# Side-chain swaps in a minibinder against glutamyl-tRNA amidotransferase

The target is a glutamyl-tRNA amidotransferase from the FCB group, possibly a single domain of it.

Target sequence: MTLKDRIREDMNAARRQQDRDRARLLSTLLSDIHNREIEKRHELDDAEVAEVLARGMKMRNEAAEQMASRPELAARERTEVEIIRAYMPAQLSEEEVRQKIVEAIEAGAANIGALMGRVMPELKGRAEGREVNRIAREELARRSGD

Starting binder: GELDPDSEEAYEEFRDVMRRLYFAVFGASPEEAERILRRIVRESRLPPRYREFITRTVRALIQAEAEEQ

Structure prediction before any mutation:
């Protein structure tokens, strides 16, 4: 069962149970997934769905920050973040990401472009690309700056 | 007209604009993303403090994604 199928099944269940807030959130996530599929012109795999979910979480965390003076609204945003988080695949720790990067450097990736091209297909959906890039630059710098 | 910043309608517009932008700039070049940001914010009914927050937040997102390239 794909991640998208699980979200759809859970949305349908929430509707049957009259859980309006959950059903509305899951419907919104499926719409975000669908819109991304239209842009890419193919169905999203689980890693790509996880990227959509991660973006949805990031947006809601920022919205919660904006609503700090309205704690009931901030709490609504954070509740949605926790619901989305339950669908996310296990995220890699910084150490796990670093290990993948070191392996790619040892396999011959000599610059940031080659390194990112080798590691990102495996890390997509399990680590943020900005964080992977930061760690990659650190490891390349450690080797050139000795 | 500009919405009352404390209204539920302004909050719902804020959420809608944030969501539209977070997905519209996905994969766009920094230049295209900036154009999309400015257009959507300009067309919204949001009061200034929401516009300022969205602009700052989405520009940070654009920068972060450019660094992944």
């Amino acid at each position: 069962m794909t991640l998208k199928d699980r979200i759809r099944e859970d949305m349908n269940a929430a509707r049957r149970q009259q859980d309006r807030d959950r059903a509305r959130l899951l419907s919104t996530l499926l719409s975000d997934i669908h819109n991304r599929e239209i842009e890419k012109r193919h169905e999203l795999d689980d890693a790509e769905v996880a990227e959509v979910l991660a973006r949805g979480m990031k947006m809601r965390n920022e919205a919660a920050e904006q609503m700090a003076s309205r704690p009931e609204l901030a709490a609504r945003e954070r509740t949605e973040v926790e619901i989305i988080r339950a669908y996310m695949p296990a995220q890699l720790s910084e150490e796990e990401v670093r290990q993948k990067i070191v392996e790619a450097i040892e396999a011959g990736a000599a610059n940031i472009g080659a390194l990112m091209g080798r590691v990102m297909p495996e890390l997509k959906g399990r680590a943020e690309g900005r964080e992977v890039n930061r760690i990659a630059r650190e490891e390349l710098a450690r080797r050139s700056g000795d | 007209g500009e919405l009352d910043p404390d209204s539920e309608e302004a909050y719902e517009e804020f959420r809608d604009v944030m969501r539209r932008l977070y997905f519209a700039v996905f994969g766009a070049s920094p230049e295209e993303a900036e154009r999309i940001l400015r257009r959507i914010v300009r067309e919204s009914r949001l009061p200034p403090r929401y516009r300022e927050f969205i602009t700052r937040t989405v520009r940070a997102l654009i920068q972060a994604e450019a660094e992944e390239q």

All structures and binding outcomes here are computer predictions, not measurements.

## Round 1: Y11R

Y11, in the binder's first helix, lies against target M67 and L73 and hydrogen-bonds to E77. Arginine here is expected to reduce affinity, so the starting design remains the current lead.

R11 keeps L73 but loses M67 and E77, and the binder's E8 drops its salt bridge to target R76. The new charge also sits near target R70, so repulsion probably adds to the loss of the ring.

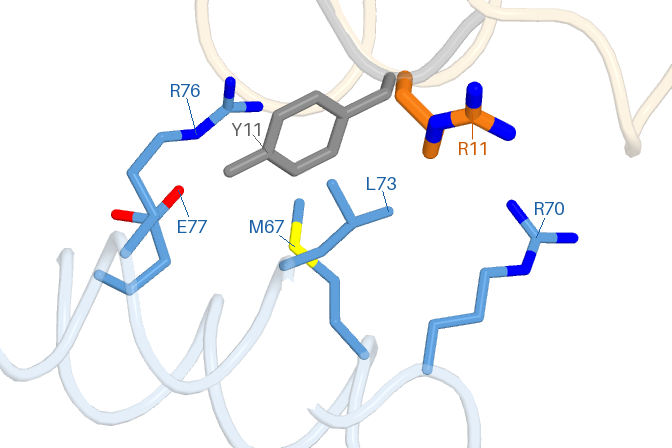
Y11R near target M67, R70, L73 and E77, with the old side chain gray, the new one orange and target residues blue. Each close-up shows one of several predicted models, with close polar atoms joined by dashes; some don't hold up in repeat predictions, and the text doesn't count them.

## Round 2: F23W

The binder's F23, also in helix 1, rests on target D32, V52 and R55. The swap is expected to reduce affinity and is dropped.

W23 gains a hydrogen bond to D32 and reaches R36, but leaves R55. The binder's Y22 also loses its backbone hydrogen bond to R55, suggesting that the larger ring unsettles its neighbor.

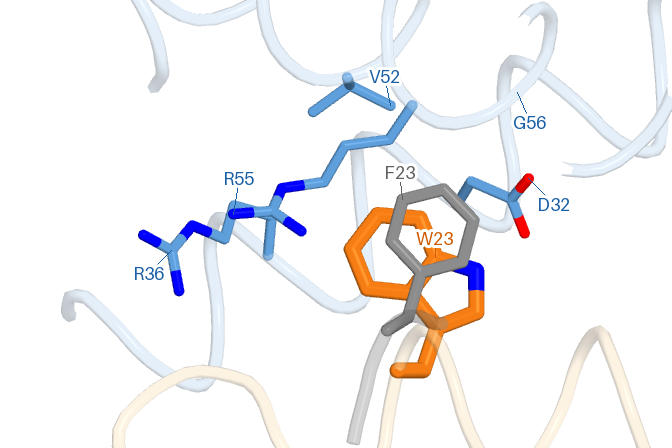
F23W among target D32, R36, V52 and R55.

## Round 3: Y22E

Binder Y22 lies along target R55, K58 and M59 and makes a backbone hydrogen bond with R55. A large reduction in affinity is expected with glutamate, and the current lead stands.

The variant cannot be placed reliably on the target, so its contacts are unknown. An acid might seem suited to arginine and lysine, but the ring's cover of their aliphatic stems and of M59 probably matters more.

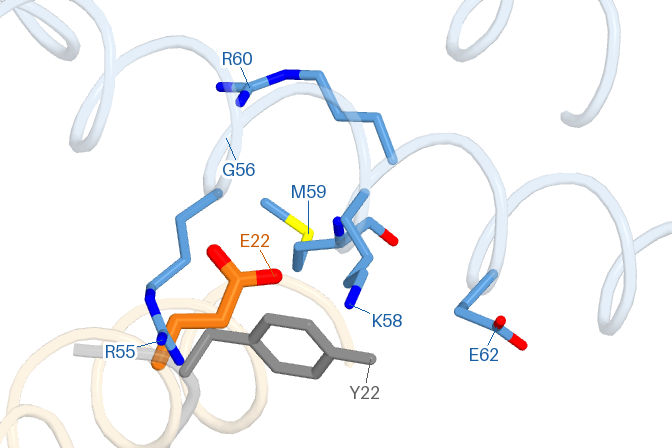
Y22E laid onto the earlier design's pose, beside target R55, K58 and M59.

## Round 4: Y22Q

The same binder tyrosine, spanning target R55, K58 and M59, now becomes glutamine. This swap is expected to reduce affinity sharply and is not kept.

Q22 retains only M59, and nearby contacts shift, with binder F23 trading target V52 for N35. Since a neutral replacement also fares badly, the missing aromatic ring is a likelier explanation than charge alone.

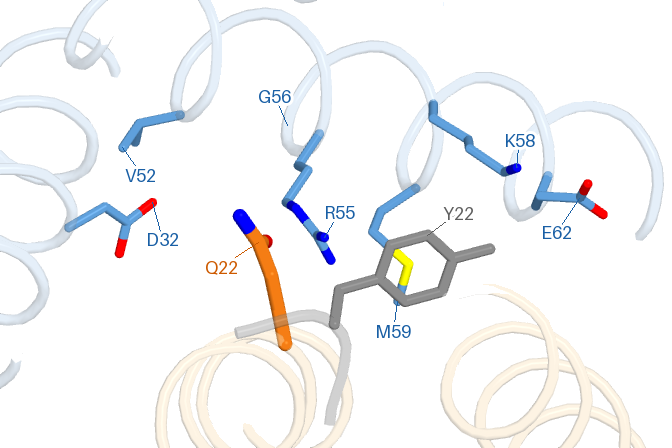
Y22Q with target R55, K58, M59 and E62.

## Round 5: A64H

A64, in the binder's third helix, only grazes target R130. Histidine is expected to leave affinity about the same, and the current lead is unchanged.

H64 finds no lasting partner on the target. The position appears too peripheral for the added ring to matter.

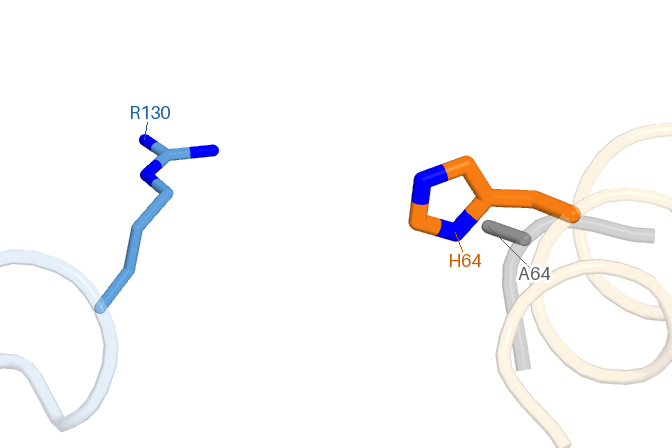
A64H near target R130.

## Round 6: E65L

Next along helix 3, binder E65 forms a salt bridge with target R55. Leucine is expected to reduce affinity greatly, so the glutamate stays.

L65 still touches R55 but cannot pair with its charge. With binder aromatic rings already around this arginine, a countercharge is probably worth more than further nonpolar contact.

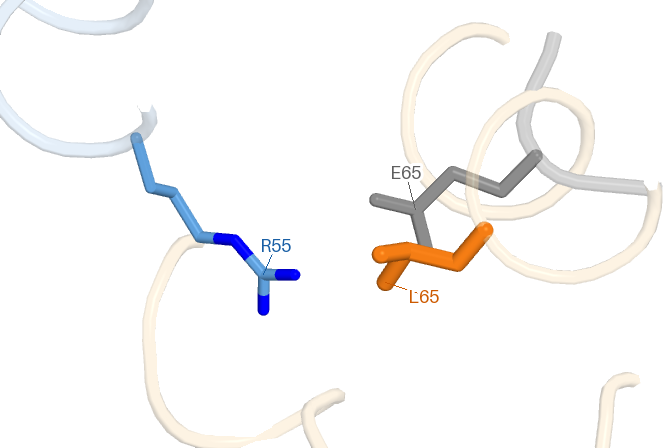
E65L beside target R55.

## Round 7: F23L

Binder F23, which contacts target D32, V52 and R55, is changed to leucine. Reduced affinity is expected, and the swap is set aside.

L23 touches only D32. Leucine is hydrophobic but apparently lacks the reach and flat face needed to meet V52 and R55 as well.

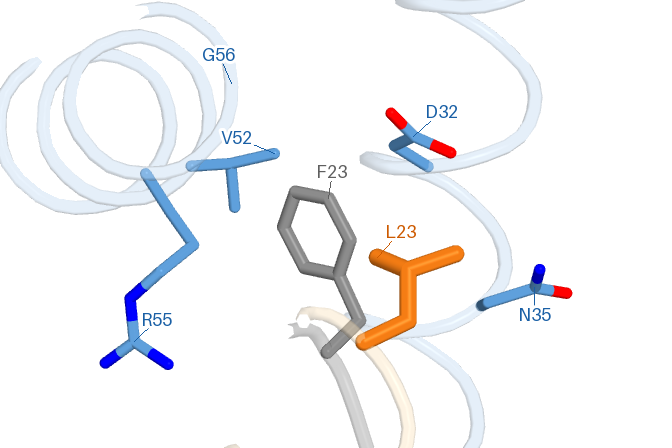
F23L with target D32, V52 and R55.

## Round 8: M18F

M18, in the binder's helix 1, touches target M59. Phenylalanine is expected to enhance affinity, and this variant becomes the current lead.

F18 keeps M59 and extends to E62 and A63, while binder Y22 gains contact and a hydrogen bond with E62. Binder F14 and Y50 lose target Q66, and binder T57 eases away from E62. The broader, more rigid side chain likely covers this stretch of target helix well enough to outweigh those losses.

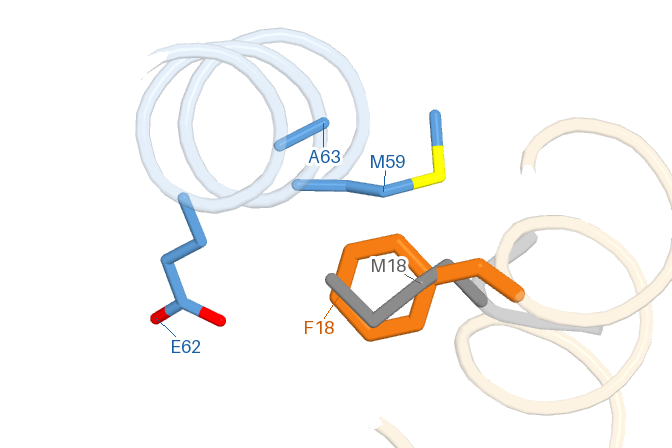
M18F against target M59, E62 and A63.

## Round 9: F14V

One turn earlier, binder F14 sits on target A63 and M67. With valine, affinity is expected to fall steeply, and the M18F design remains the current lead.

V14 reaches M67 but not A63, and binder Y22 loses its hold on target E62. A new hydrogen bond from binder R19 to target S31 does not make up for this. Valine probably leaves a gap over the small alanine, and its branched shape is also less suited to a helix.

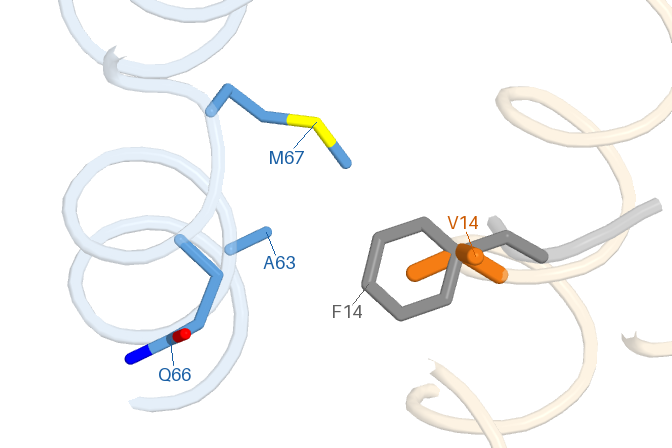
F14V near target A63, Q66 and M67.

## Round 10: E8D

Binder E8, early in helix 1, makes a salt bridge with target R76. Little change in affinity is expected from aspartate, which is not adopted.

The shorter D8 loses the bridge and just brushes target R70, while binder R15 ends up near the like-charged R76. The bridge seems dispensable, perhaps because it lies at the edge of the interface.

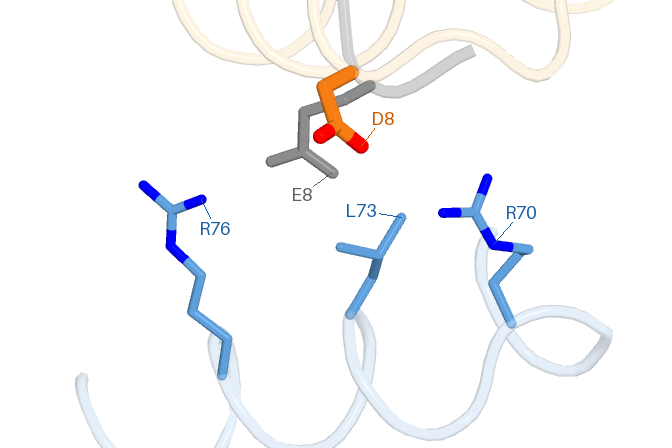
D8 and the original E8 near target R70, L73 and R76.

## Round 11: R19I

The binder's R19 touches target T28 and M59 and forms a salt bridge with D32. Isoleucine is expected to reduce affinity substantially, so the current lead keeps its arginine.

I19 holds on to M59 alone. Arginine likely suits this spot because its long stem supplies nonpolar contact while its tip pairs with the acid.

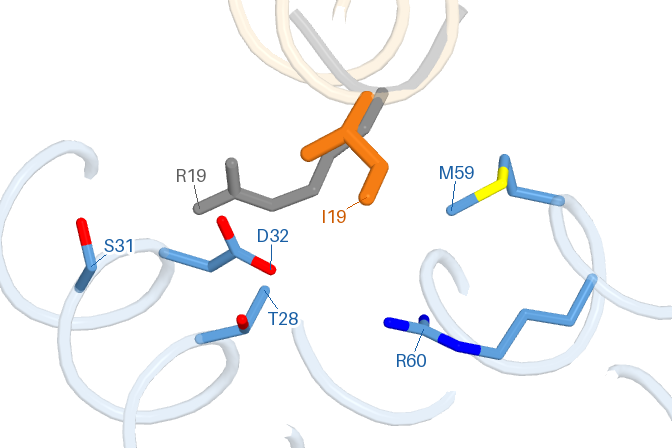
R19I with target T28, D32 and M59.

## Round 12: A28L

A28, in the binder loop after helix 1, makes only glancing contact with target E39. The swap is expected to have no appreciable effect on affinity and is not carried forward.

L28 makes no consistent contact with the target. Extra hydrophobic bulk presumably has nothing to bury against here.

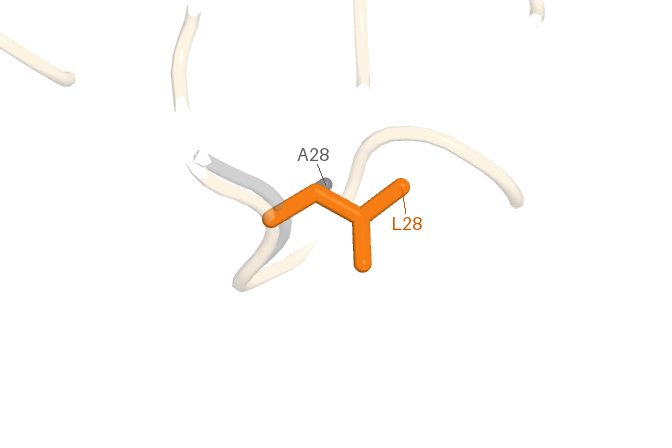
A28L with the old binder laid onto the new pose and no target residue close enough to be drawn.

## Round 13: F18L

Binder F18, which covers target M59, E62 and A63, is replaced by leucine. This is expected to reduce affinity, and phenylalanine is retained.

L18 keeps M59 and A63 but misses E62, and binder Y22 loses E62 too. Binder F14 and Y50 return to target Q66, much as with methionine at position 18. Both aliphatic residues fall short of the ring, which suggests that its size and shape matter beyond hydrophobicity.

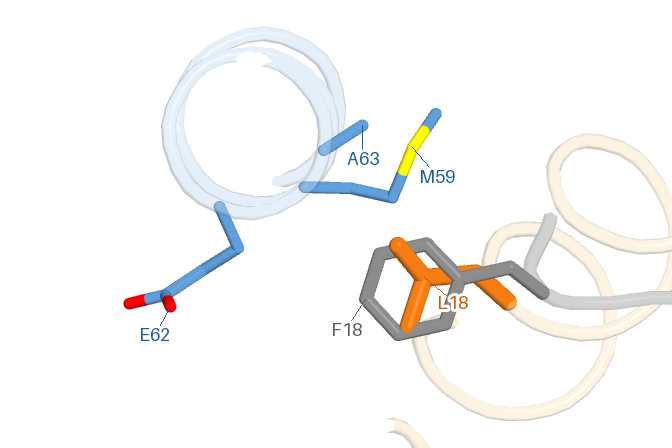
F18L against target M59, E62 and A63.

## Round 14: F23A

Binder F23, set against target D32, V52 and R55, is cut back to alanine. The expected result is reduced affinity, leaving the current lead in place.

A23 has no persistent target contact. Binder Y22 also loses R55, and binder F26 no longer rests on R36. Tryptophan, leucine and alanine all give up this position's contact with R55, so phenylalanine appears to be the best fit of those tried.

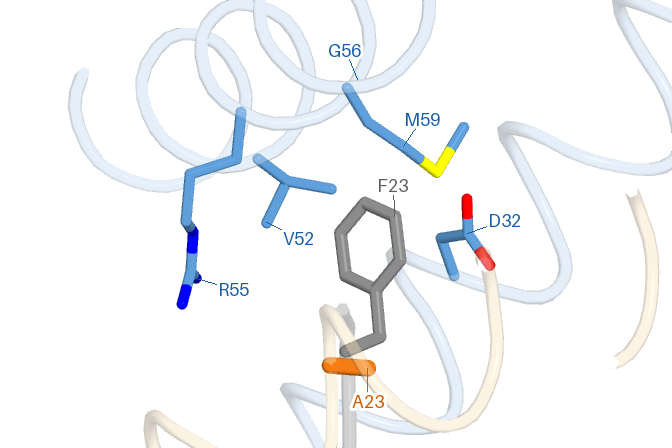
F23A near target D32, V52 and R55.

## Round 15: T57P

In the current lead, T57 of binder helix 3 only skims target E62. Affinity is expected to hold roughly steady with proline, and the swap is not taken up.

P57 contacts E62 and Q66, and binder F53 gains target M67, but binder Y22 loses its hydrogen bond to E62 and its side-chain contact with R55. Gains and losses may cancel, although proline is generally a risk within a helix.

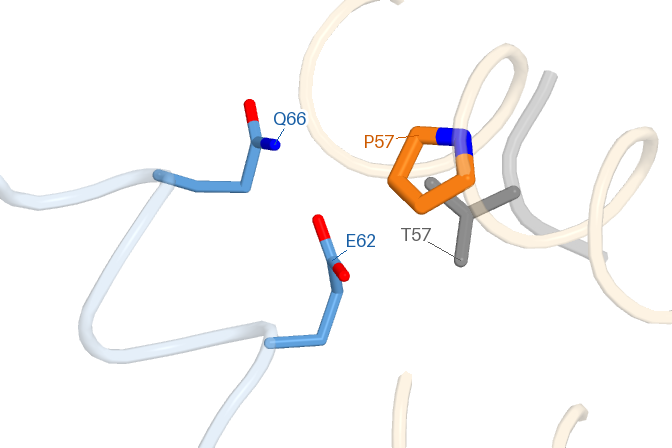
T57P beside target E62 and Q66.

## Round 16: F53Y

Binder F53, in helix 3, leans on target E62 and Q66. Adding a hydroxyl is expected to reduce affinity, so the current lead is unchanged.

Y53 keeps Q66 and hydrogen-bonds to the backbone of E62, but no longer rests against that residue. Binder Y11 loses target R76, and binder L61 loses R55. The new bond may not repay the cost of shedding water from the hydroxyl, though the contacts give no clear explanation.

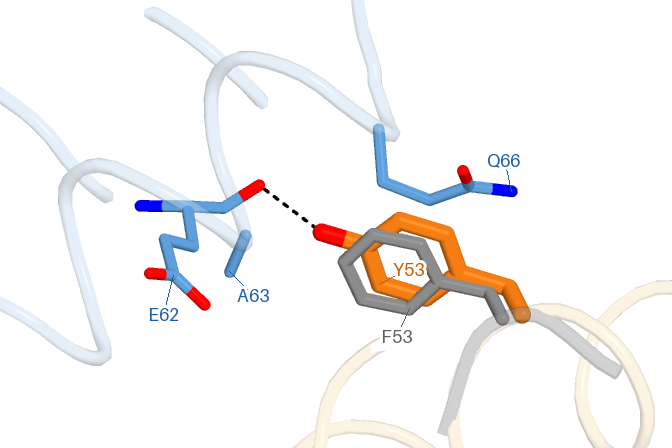
F53Y with target E62, A63 and Q66.

## Round 17: F26W

F26, in the binder loop just after helix 1, lies against target R36 and R55 and makes a backbone hydrogen bond with R36. Tryptophan is expected to enhance affinity, and the variant takes over as the current lead.

W26 keeps both arginines and adds E51 and V52. The backbone bond is no longer seen, and binder F53 and L61 lose contact with target E62 and R55, respectively. The larger indole probably fills more of the space between the target helices while offering a broad face to the arginines.

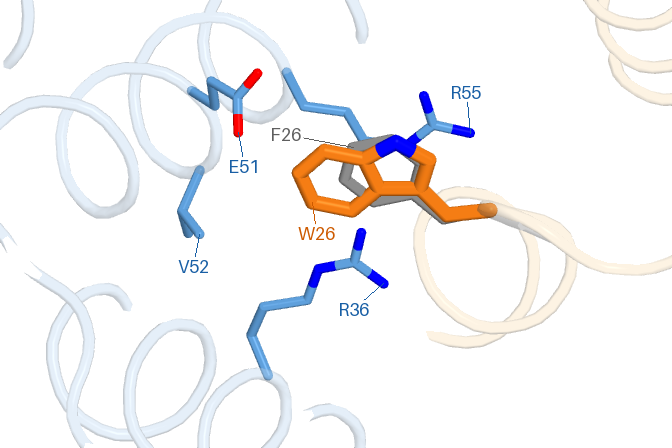
F26W with the old binder laid onto the new pose, among target R36, E51, V52 and R55.

## The final design: M18F+F26W

The best design overall carries M18F+F26W. It is expected to have much higher affinity than the starting binder, and its interface is predicted with confidence.

Final binder: GELDPDSEEAYEEFRDVFRRLYFAVWGASPEEAERILRRIVRESRLPPRYREFITRTVRALIQAEAEEQ

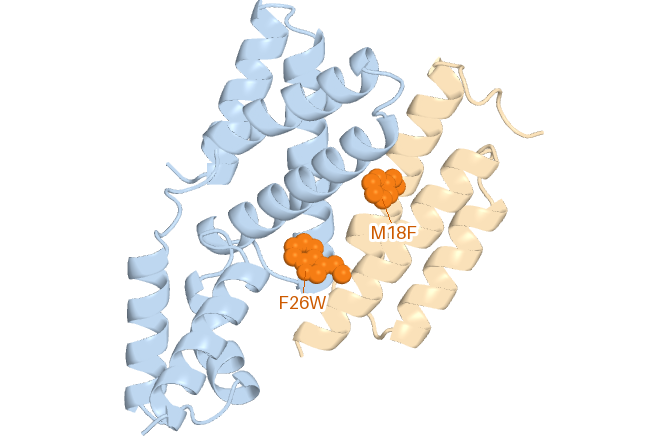
The final complex, with the target pale blue, the binder pale orange and the side chains changed by M18F+F26W as orange spheres.

## What this target wants from a binder

The predictions favor a run of aromatic side chains along the binder's first helix and the loop after it. Y11 and F14 cover the target patch formed by A63, M67 and L73, and F18 spans M59, E62 and A63. Y22 lies along target R55, K58 and M59, while F23 and W26 sit around V52 and R55. Positions 14 and 22 are especially sensitive to losing their rings. Ring size needs matching to each site: tryptophan is favored at 26, but phenylalanine at 23.

The predictions also favor keeping the salt bridges from binder R19 to target D32 and from binder E65 to target R55, since hydrophobic replacements are expected to cost much affinity. The bridge from binder E8 matters little, and the swaps tried at binder positions 28, 57 and 64 are about neutral.

On this evidence, avoid trading interface rings for smaller or polar side chains, placing a positive charge at binder position 11 near target R70, or counting on an added hydrogen bond. Both W23 and Y53 form one, yet each is expected to reduce affinity.